# Nanobody substitutions against a DUF504 domain-containing protein

Target, a DUF504 domain-containing protein from the TACK group: MVFTIRNFLNMLKWSKKENPSKYRIIYLSRGAPNDREELTADAITGIYSRGFEYERRGKKVYIPYHRIIKIENIETGEIVYKSVKHLGKY

Starting nanobody, numbered sequentially along the chain: QVQLVESGGGLVQAGGSLRLSCAVSGRTFSNHPMGWFRQAPGKEREFVATIAGFGGSTLYADSVKGRFTISRDTAKNMVFLQMNSLKIEDTALYYCAVSELWLIENYDDESSYDYWGQGTQVTVSS

Backbone model:
């Protein structure tokens, strides 16, 4: 694997050239509307080997990378990542 | 409309070198993985090399590692393949490809790439 979701999230967090608030992460969340929830990447509080952590309504929430459905740039509409497992071929 | 045009192929003796170029037009792909695949007559198309859109990370097929170098010129929307120490087994039609996504799970899988060129022939003689 040449460039991973973890690599991308770390780049957003530590790069002075990118603005994390412009990137939306949509993940599988059973019971939520359409079984999905989302965050902007500026909400991320920790990036780990198999998932990331973010603050949602004052609580720490851990999301494994395999639950990510899509990552997109809100400003341009470009799709950074799309899960074949959850969405099929795009 | 996106077009990929490979060039630089030709006839070369074993042990020689060639440099392939791929010019991409119609859209800028500065954050997208770009790669090279090849197909010999009667065989399936196989992965050669890829370069990520971010950080310049690369991946090579074992059969070409150490001999081939992929590079890109993001400003010119181009990708290159420097092929050294060519072998008869490197004879193939070489294709350039680009992904619609910035991140893909299988960089060596042709199904991960969405735009393809017509190919440039490389023929290695003894």
């Amino acid at each position: 694997m040449v460039f991973t979701i973890r690599n991308f999230l770390n780049m957003l967090k530590w790069s002075k050239k990118e603005n994390p608030s412009k990137y939306r992460i949509i993940y599988l969340s059973r019971g939520a509307p359409n079984d999905r929830e989302e965050l902007t990447a500026d909400a991320i509080t920790g990036i780990y080997s198999r998932g990331f952590e973010y603050e949602r309504r004052g609580k720490k929430v851990y999301i494994p990378y395999h639950r990510i459905i899509k990552i997109e740039n809100i400003e341009t509409g470009e799709i950074v990542y799309k899960s074949v497992k959850h969405l099929g071929k795009y | 409309q996106v077009q990929l045009v490979e060039s630089g192929g030709g006839l070369v003796q074993a042990g020689g070198s060639l440099r392939l170029s791929c010019a991409v037009s119609g859209r800028t792909f500065s954050n997208h993985p770009m790669g090279w695949f090849r197909q010999a007559p009667g065989k399936e198309r196989e992965f050669v090399a890829t370069i990520a859109g971010f950080g310049g990370s690369t991946l090579y097929a074992d059969s070409v590692k150490g001999r081939f170098t992929i590079s890109r010129d993001t400003a010119k929307n181009m990708v290159f393949l420097q092929m050294n120490s060519l072998k008869i087994e490197d004879t193939a039609l070489y294709y350039c490809a680009v992904s619609e996504l910035w991140l893909i799970e299988n960089y060596d899988d042709e199904s991960s790439y969405d735009y393809w060129g017509q190919g440039t022939q490389v023929t290695v003689s003894s």

All structures and binding effects here are computed estimates, untested by experiment.

## Design 1: A to G at position 52, S to A at position 57

Problem: In the binder's CDR2, A52 grazes target V2 and F3, and S57 rests on V2. Do these substitutions strengthen predicted binding?

Solution: No, it weakens, and the starting design stays. No reliable pose emerges, leaving the cause uncertain.

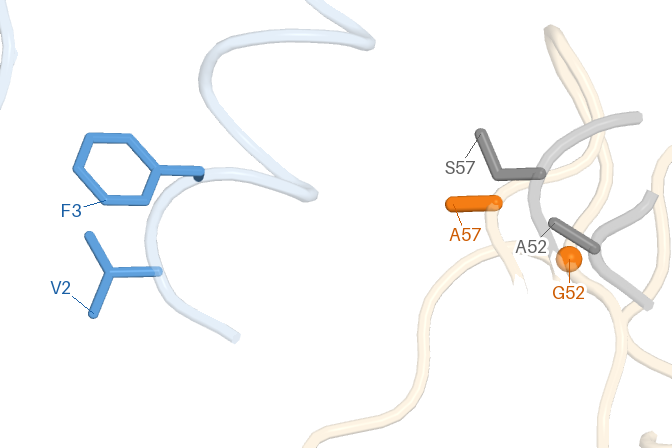
A to G at 52 and S to A at 57 beside target V2 and F3, with old side chains gray, new ones orange and target residues blue. In every panel, a dashed line is a polar contact in that particular model; the text counts only contacts that most of the models share.

## Design 2: L to M at position 103, E to D at position 105

Problem: In CDR3, binder L103 contacts target F3, T4, I5, F8, V80 and Y81, while E105 hydrogen-bonds to Y81. Do the substitutions compromise predicted binding?

Solution: They strengthen it greatly, and both carry forward. M103 keeps most contacts, including a backbone hydrogen bond with target V80. D105 holds Y81 and adds packing and a backbone hydrogen bond at target V84. Flexible methionine and shorter aspartate may fit better, though their contributions are inseparable.

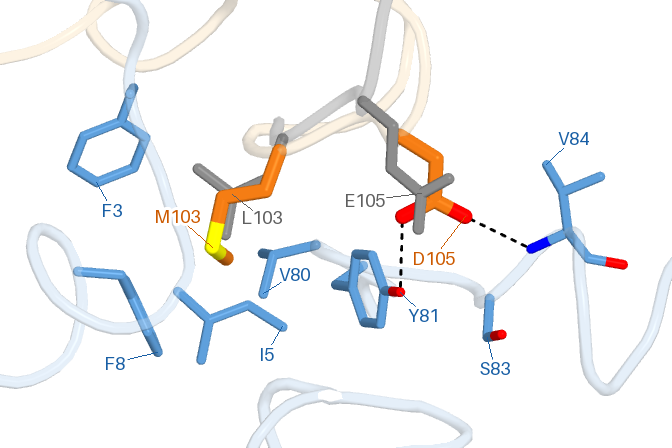
L to M at 103 and E to D at 105, with target F8, V80, Y81 and V84.

## Design 3: E to K at position 100, Y to I at position 107

Problem: In CDR3, binder E100 skims target I79, and Y107 currently lacks stable contacts. How well does the substituted binder bind?

Solution: Probably about as well as before, so neither substitution is kept. K100 brushes target E78 and I79, and I107 meets F3, apparently adding little.

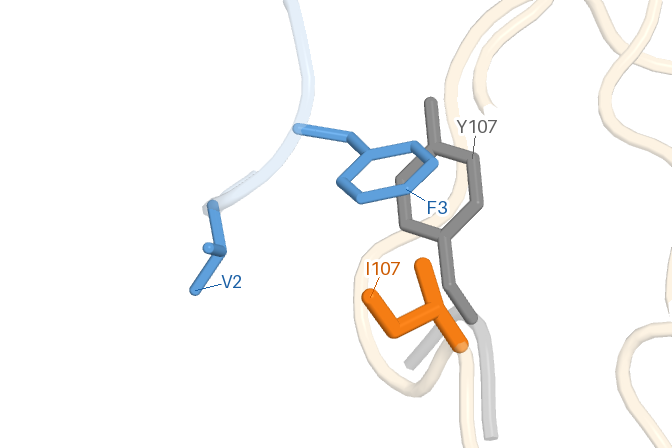
Y to I at 107, with target V2 and F3.

## Design 4: T to N at position 50, F to K at position 54

Problem: In CDR2, binder T50 has no lasting contact, and F54 lies against target M11. Are these substitutions likely to hurt the interaction?

Solution: Yes, they likely hurt it and are dropped. N50 grazes target V2, and K54 meets F3 instead of M11. A charge may suit this nonpolar patch poorly.

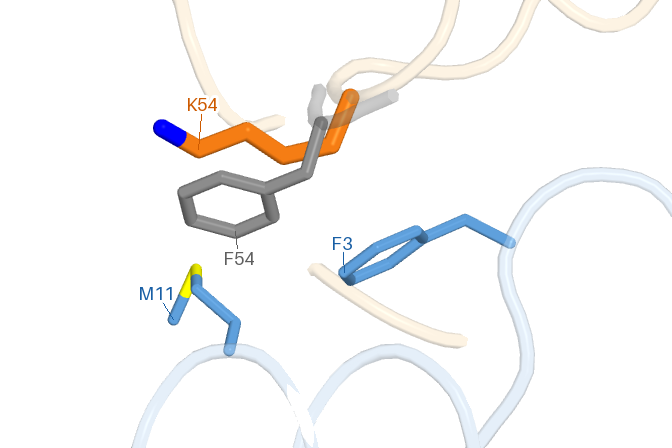
F to K at 54, with target F3 and M11.

## Design 5: N to D at position 106, S to K at position 111

Problem: Neither binder residue, both in CDR3, holds the target steadily. Describe the change in predicted affinity.

Solution: Predicted affinity rises, and both substitutions carry forward. D106 forms a salt bridge with target K89, a plausible source of the gain, while K111 finds no stable partner.

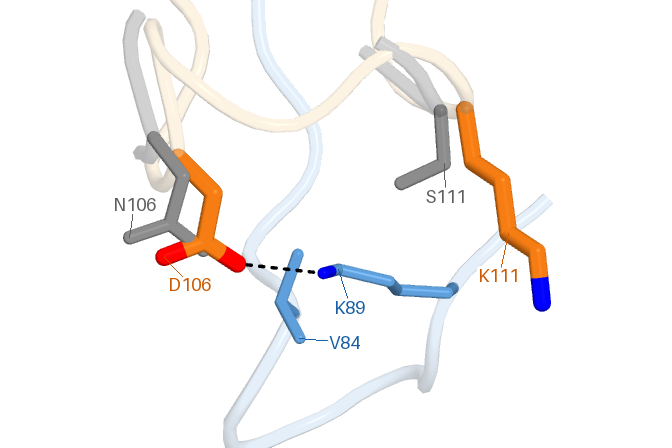
N to D at 106 and S to K at 111, with target V84 and K89.

## Design 6: G to N at position 55, L to N at position 101

Problem: Binder G55 in CDR2 brushes target N7, and L101 in CDR3 packs against I79, V80 and K82. In predicted binding, is this an improvement or a regression?

Solution: A large regression, so it is discarded. No trustworthy pose results, but polar asparagine may poorly replace leucine's hydrophobic packing.

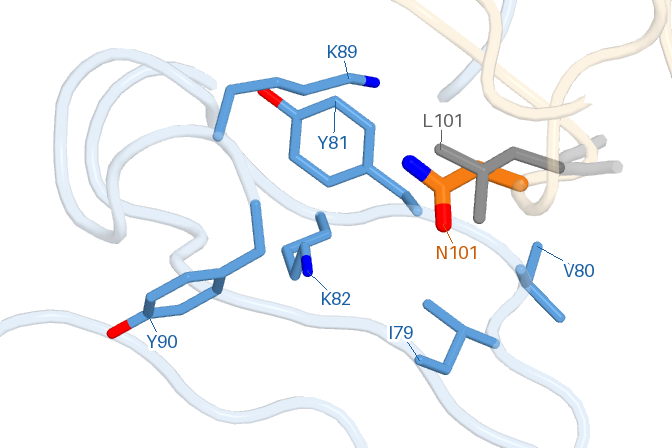
L to N at 101, with target I79, V80 and K82.

## Design 7: D to E at position 105, S to W at position 112

Problem: Binder D105 hydrogen-bonds to target Y81 and the V84 backbone, while S112 in CDR3 has no regular partner. Does predicted binding exceed that of the best design so far?

Solution: No, it weakens sharply, and both substitutions are dropped. E105 trades target Y81 for S83, and W112 leans on V84. Glutamate may be too long here, or tryptophan too bulky.

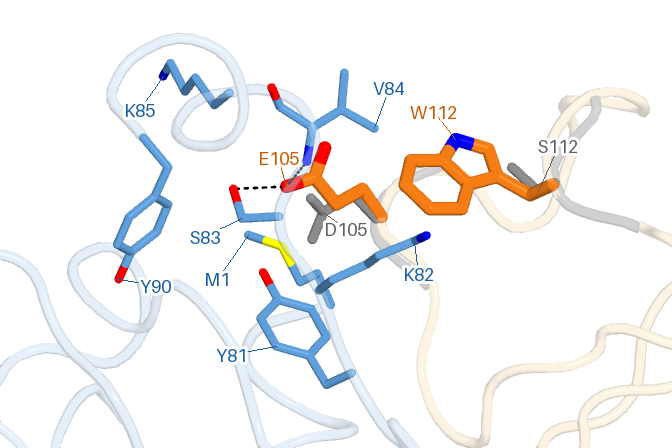
D to E at 105 and S to W at 112, with target Y81, S83 and V84.

## Design 8: R to G at position 27, F to G at position 54

Problem: Binder R27 in CDR1 forms a salt bridge with target E78, and F54 now contacts T4, N7 and F8. Tell me if the substitutions compromise predicted binding.

Solution: They do, and are set aside. Neither glycine keeps a stable contact, and the pose shifts. Either missing side chain could explain the loss.

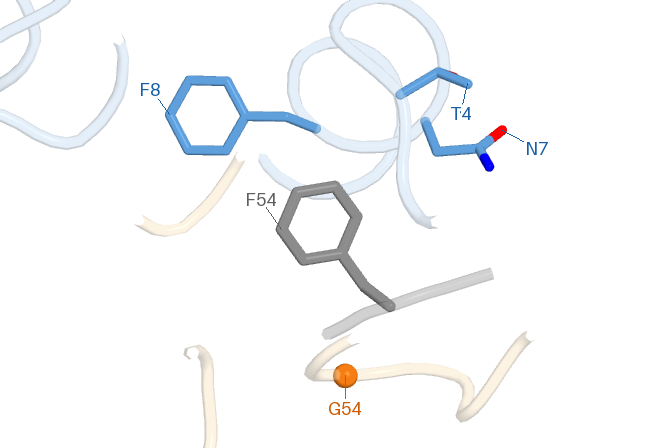
F to G at 54, with target T4, N7 and F8.

## Design 9: W to L at position 102, K to E at position 111

Problem: In CDR3, binder W102 packs against target F8, Y23 and V80, hydrogen-bonding to E78 and the V80 backbone. K111 lacks firm contacts. How well does this variant bind?

Solution: Probably far less well, so it is discarded. Its pose is unreliable, but leucine lacks tryptophan's broad ring and side-chain hydrogen-bond donor, which may matter.

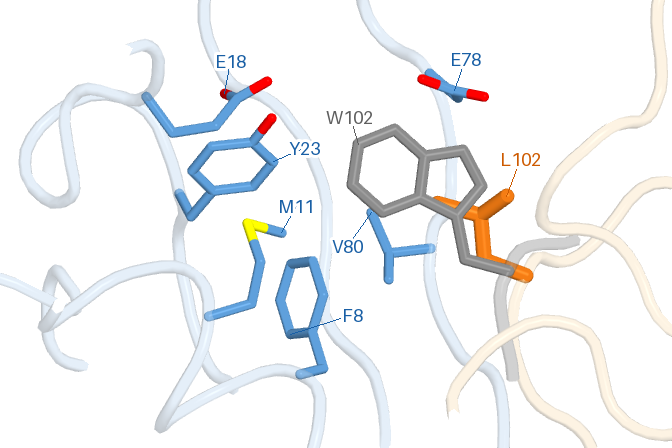
W to L at 102, with target F8, Y23, E78 and V80.

## Design 10: F to I at position 54, D to R at position 109

Problem: Binder F54 touches target T4, N7 and F8, and D109 in CDR3 forms a salt bridge with K89. Are these substitutions likely to hurt the interaction?

Solution: No, they should help, and both carry forward. I54 settles against target F3 and M11, and binder A52, S57 and L59 gain contacts with target V2. R109 loses the salt bridge, so better seating of CDR2 may explain the gain.

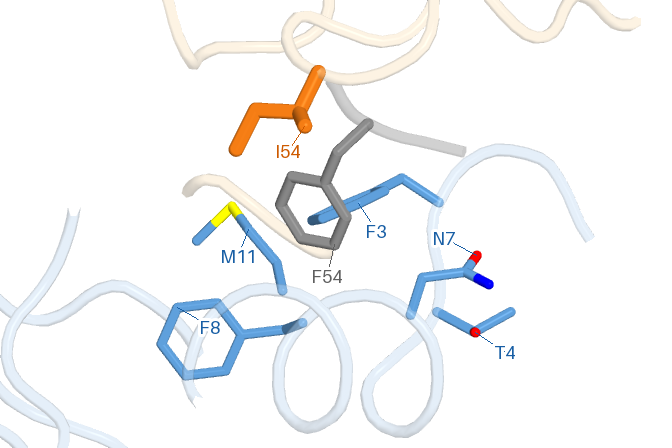
F to I at 54, with target F3, F8 and M11.

## Design 11: M to F at position 103, S to A at position 112

Problem: Binder M103 nestles among target F3, T4, I5, F8, V80 and Y81, while S112 has no lasting contact. How does predicted affinity change?

Solution: It falls, and neither substitution stays. A112 reaches target Y90. F103 keeps the backbone bond to target V80 but loses packing there, suggesting that a rigid ring fits less well.

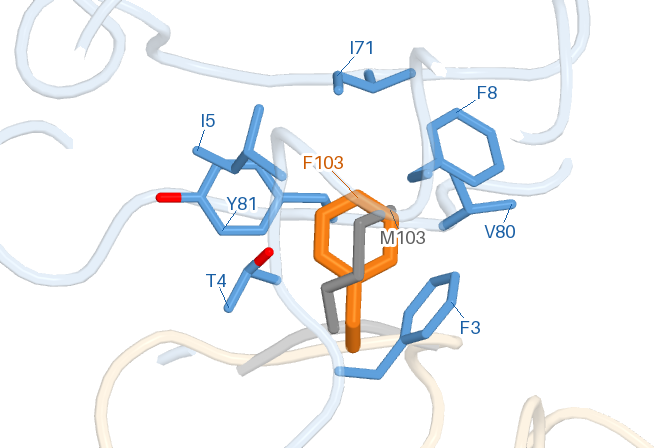
M to F at 103, with target I5, F8, V80 and Y81.

## Design 12: E to D at position 100, D to E at position 105

Problem: Binder E100 grazes target I79, and D105 bonds to Y81 and V84. Is this variant a predicted improvement or regression?

Solution: A large regression, and it is dropped. D100 still only grazes I79. E105 bonds to target S83 and the V84 and K85 backbones but loses the Y81 hydrogen bond, as in design 7. That recurrence points toward side-chain length at 105.

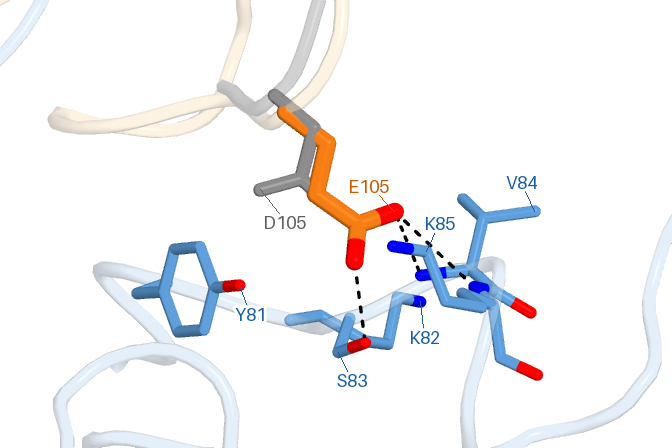
D to E at 105, with target Y81, S83, V84 and K85.

## Design 13: I to F at position 54, M to L at position 103

Problem: Binder I54 contacts target F3 and M11, and M103 occupies the site around I5, F8 and Y81. Does restoring both starting residues strengthen predicted binding?

Solution: No, it weakens greatly, so I54 and M103 stay. Both replacements keep the same partners, though binder L101 loses target V80 and Y81. The contacts hardly explain so large a drop.

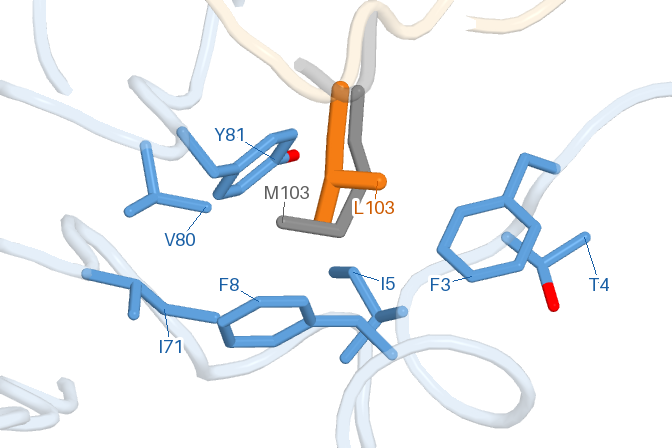
M to L at 103, with target I5, F8, V80 and Y81.

## Design 14: L to I at position 59, L to D at position 101

Problem: Binder L59 in CDR2 rests on target V2, and L101 lies along I79 through K82. Do the substitutions compromise predicted binding?

Solution: Yes, severely, and both are dropped. No dependable pose appears. Together with design 6, this suggests that position 101 needs a nonpolar side chain.

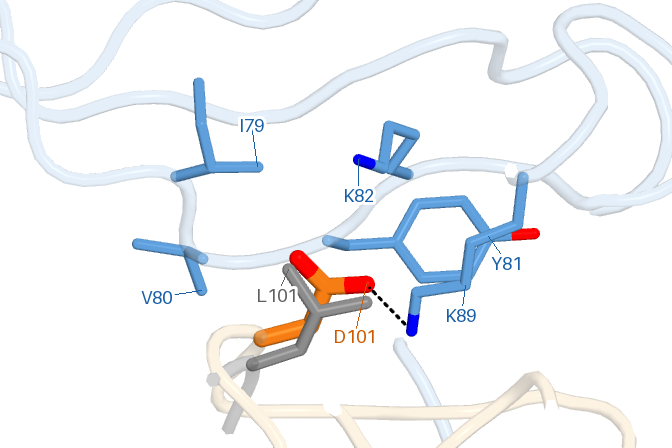
L to D at 101, with target I79, V80, Y81 and K82.

## Design 15: S to R at position 57, Y to K at position 107

Problem: Binder S57 and Y107 both pack against target V2, hydrogen-bonding to the V2 and F3 backbones respectively. How well does this variant bind?

Solution: Probably much less well, so it is discarded. R57 meets target F3, K107 skims M1 and T4, and binder A52 and L59 lose V2. Two long, positive side chains may disrupt the fit around the target's N-terminus.

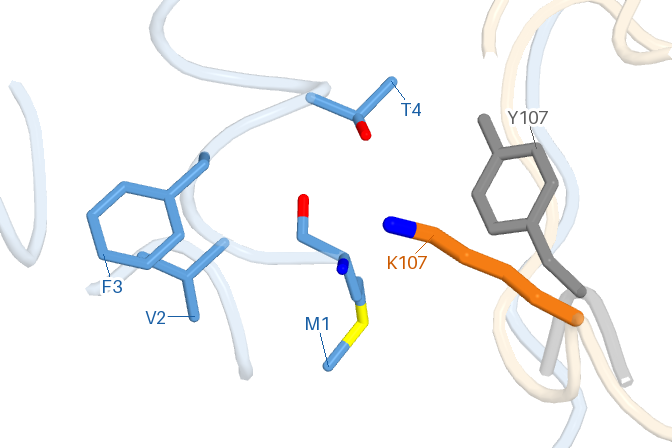
Y to K at 107, with target M1, V2, F3 and T4.

## Design 16: S to E at position 57, T to A at position 58

Problem: Binder S57 bonds to the target's V2 backbone, and neighboring T58 brushes V2. Are these substitutions likely to hurt the interaction?

Solution: No, it probably stays about the same, and neither is kept. The pose shifts, and both new residues only graze target M1. Binder I54 trades target F3 for N7 and F8, perhaps offsetting the lost V2 contacts.

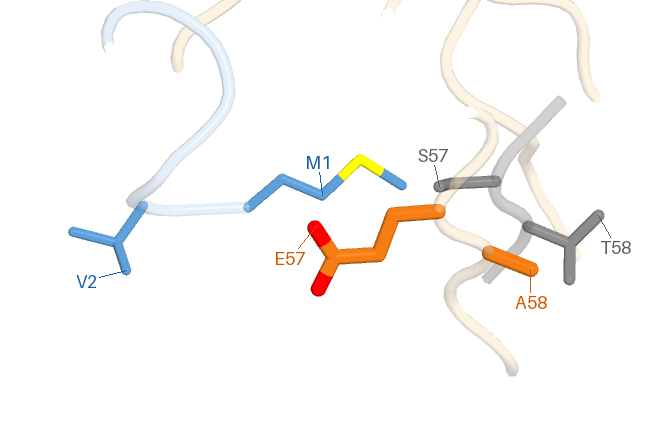
S to E at 57 and T to A at 58, with target M1 and V2.

## Design 17: M to L at position 103, K to I at position 111

Problem: Binder M103 contacts target F3, T4, I5, F8, V80 and Y81, while K111 skims K89 and Y90. Describe the change in predicted affinity.

Solution: Predicted affinity falls, and both substitutions are dropped. I111 packs against target K89, but L103 loses F3, and binder L101 again loses Y81. Methionine may better support its neighbors' packing.

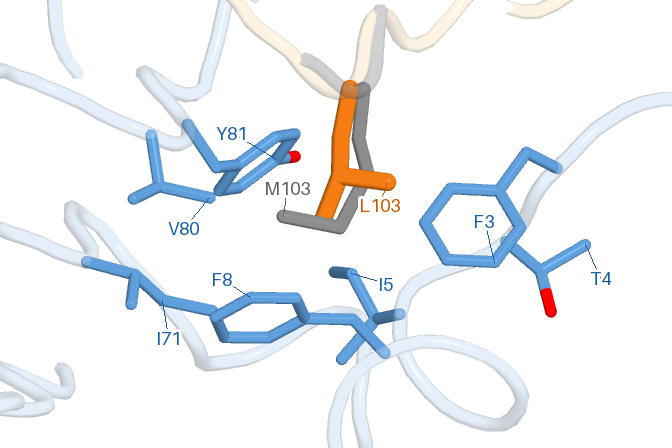
M to L at 103, with target F3, F8, V80 and Y81.

## The final design

Design 10 is the best overall, with far better predicted binding than the start and a confidently modeled interface. It carries the new residues I54, M103, D105, D106, R109 and K111.

Final sequence: QVQLVESGGGLVQAGGSLRLSCAVSGRTFSNHPMGWFRQAPGKEREFVATIAGIGGSTLYADSVKGRFTISRDTAKNMVFLQMNSLKIEDTALYYCAVSELWMIDDYDREKSYDYWGQGTQVTVSS

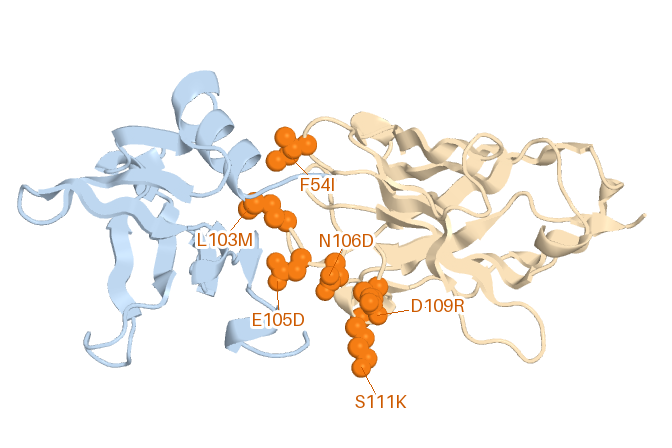
The final complex, with the target pale blue, the binder pale orange and substituted side chains as orange spheres.

## What this target wants

The predictions favor a hydrophobic CDR3 core of binder L101, W102 and M103, covering target F8 and the I79 to K82 stretch, with backbone hydrogen bonds to V80. Beside it, they favor a short acidic residue at binder position 105, linking target Y81 and V84. Binder D106 may help, although its salt bridge with target K89 is not among the final contacts.

In CDR2, they favor compact, nonpolar I54 against target F3 and M11. Binder A52, S57, L59 and Y107 surround target V2, though some changes at 57 and 107 are tolerated.

Substitutions always come in pairs, so individual effects remain inferences. Even so, the predictions argue against polar residues at binder position 101, leucine at 102, leucine or phenylalanine at 103, glutamate at 105, lysine or glycine at 54, and positive charges at 57 and 107 together.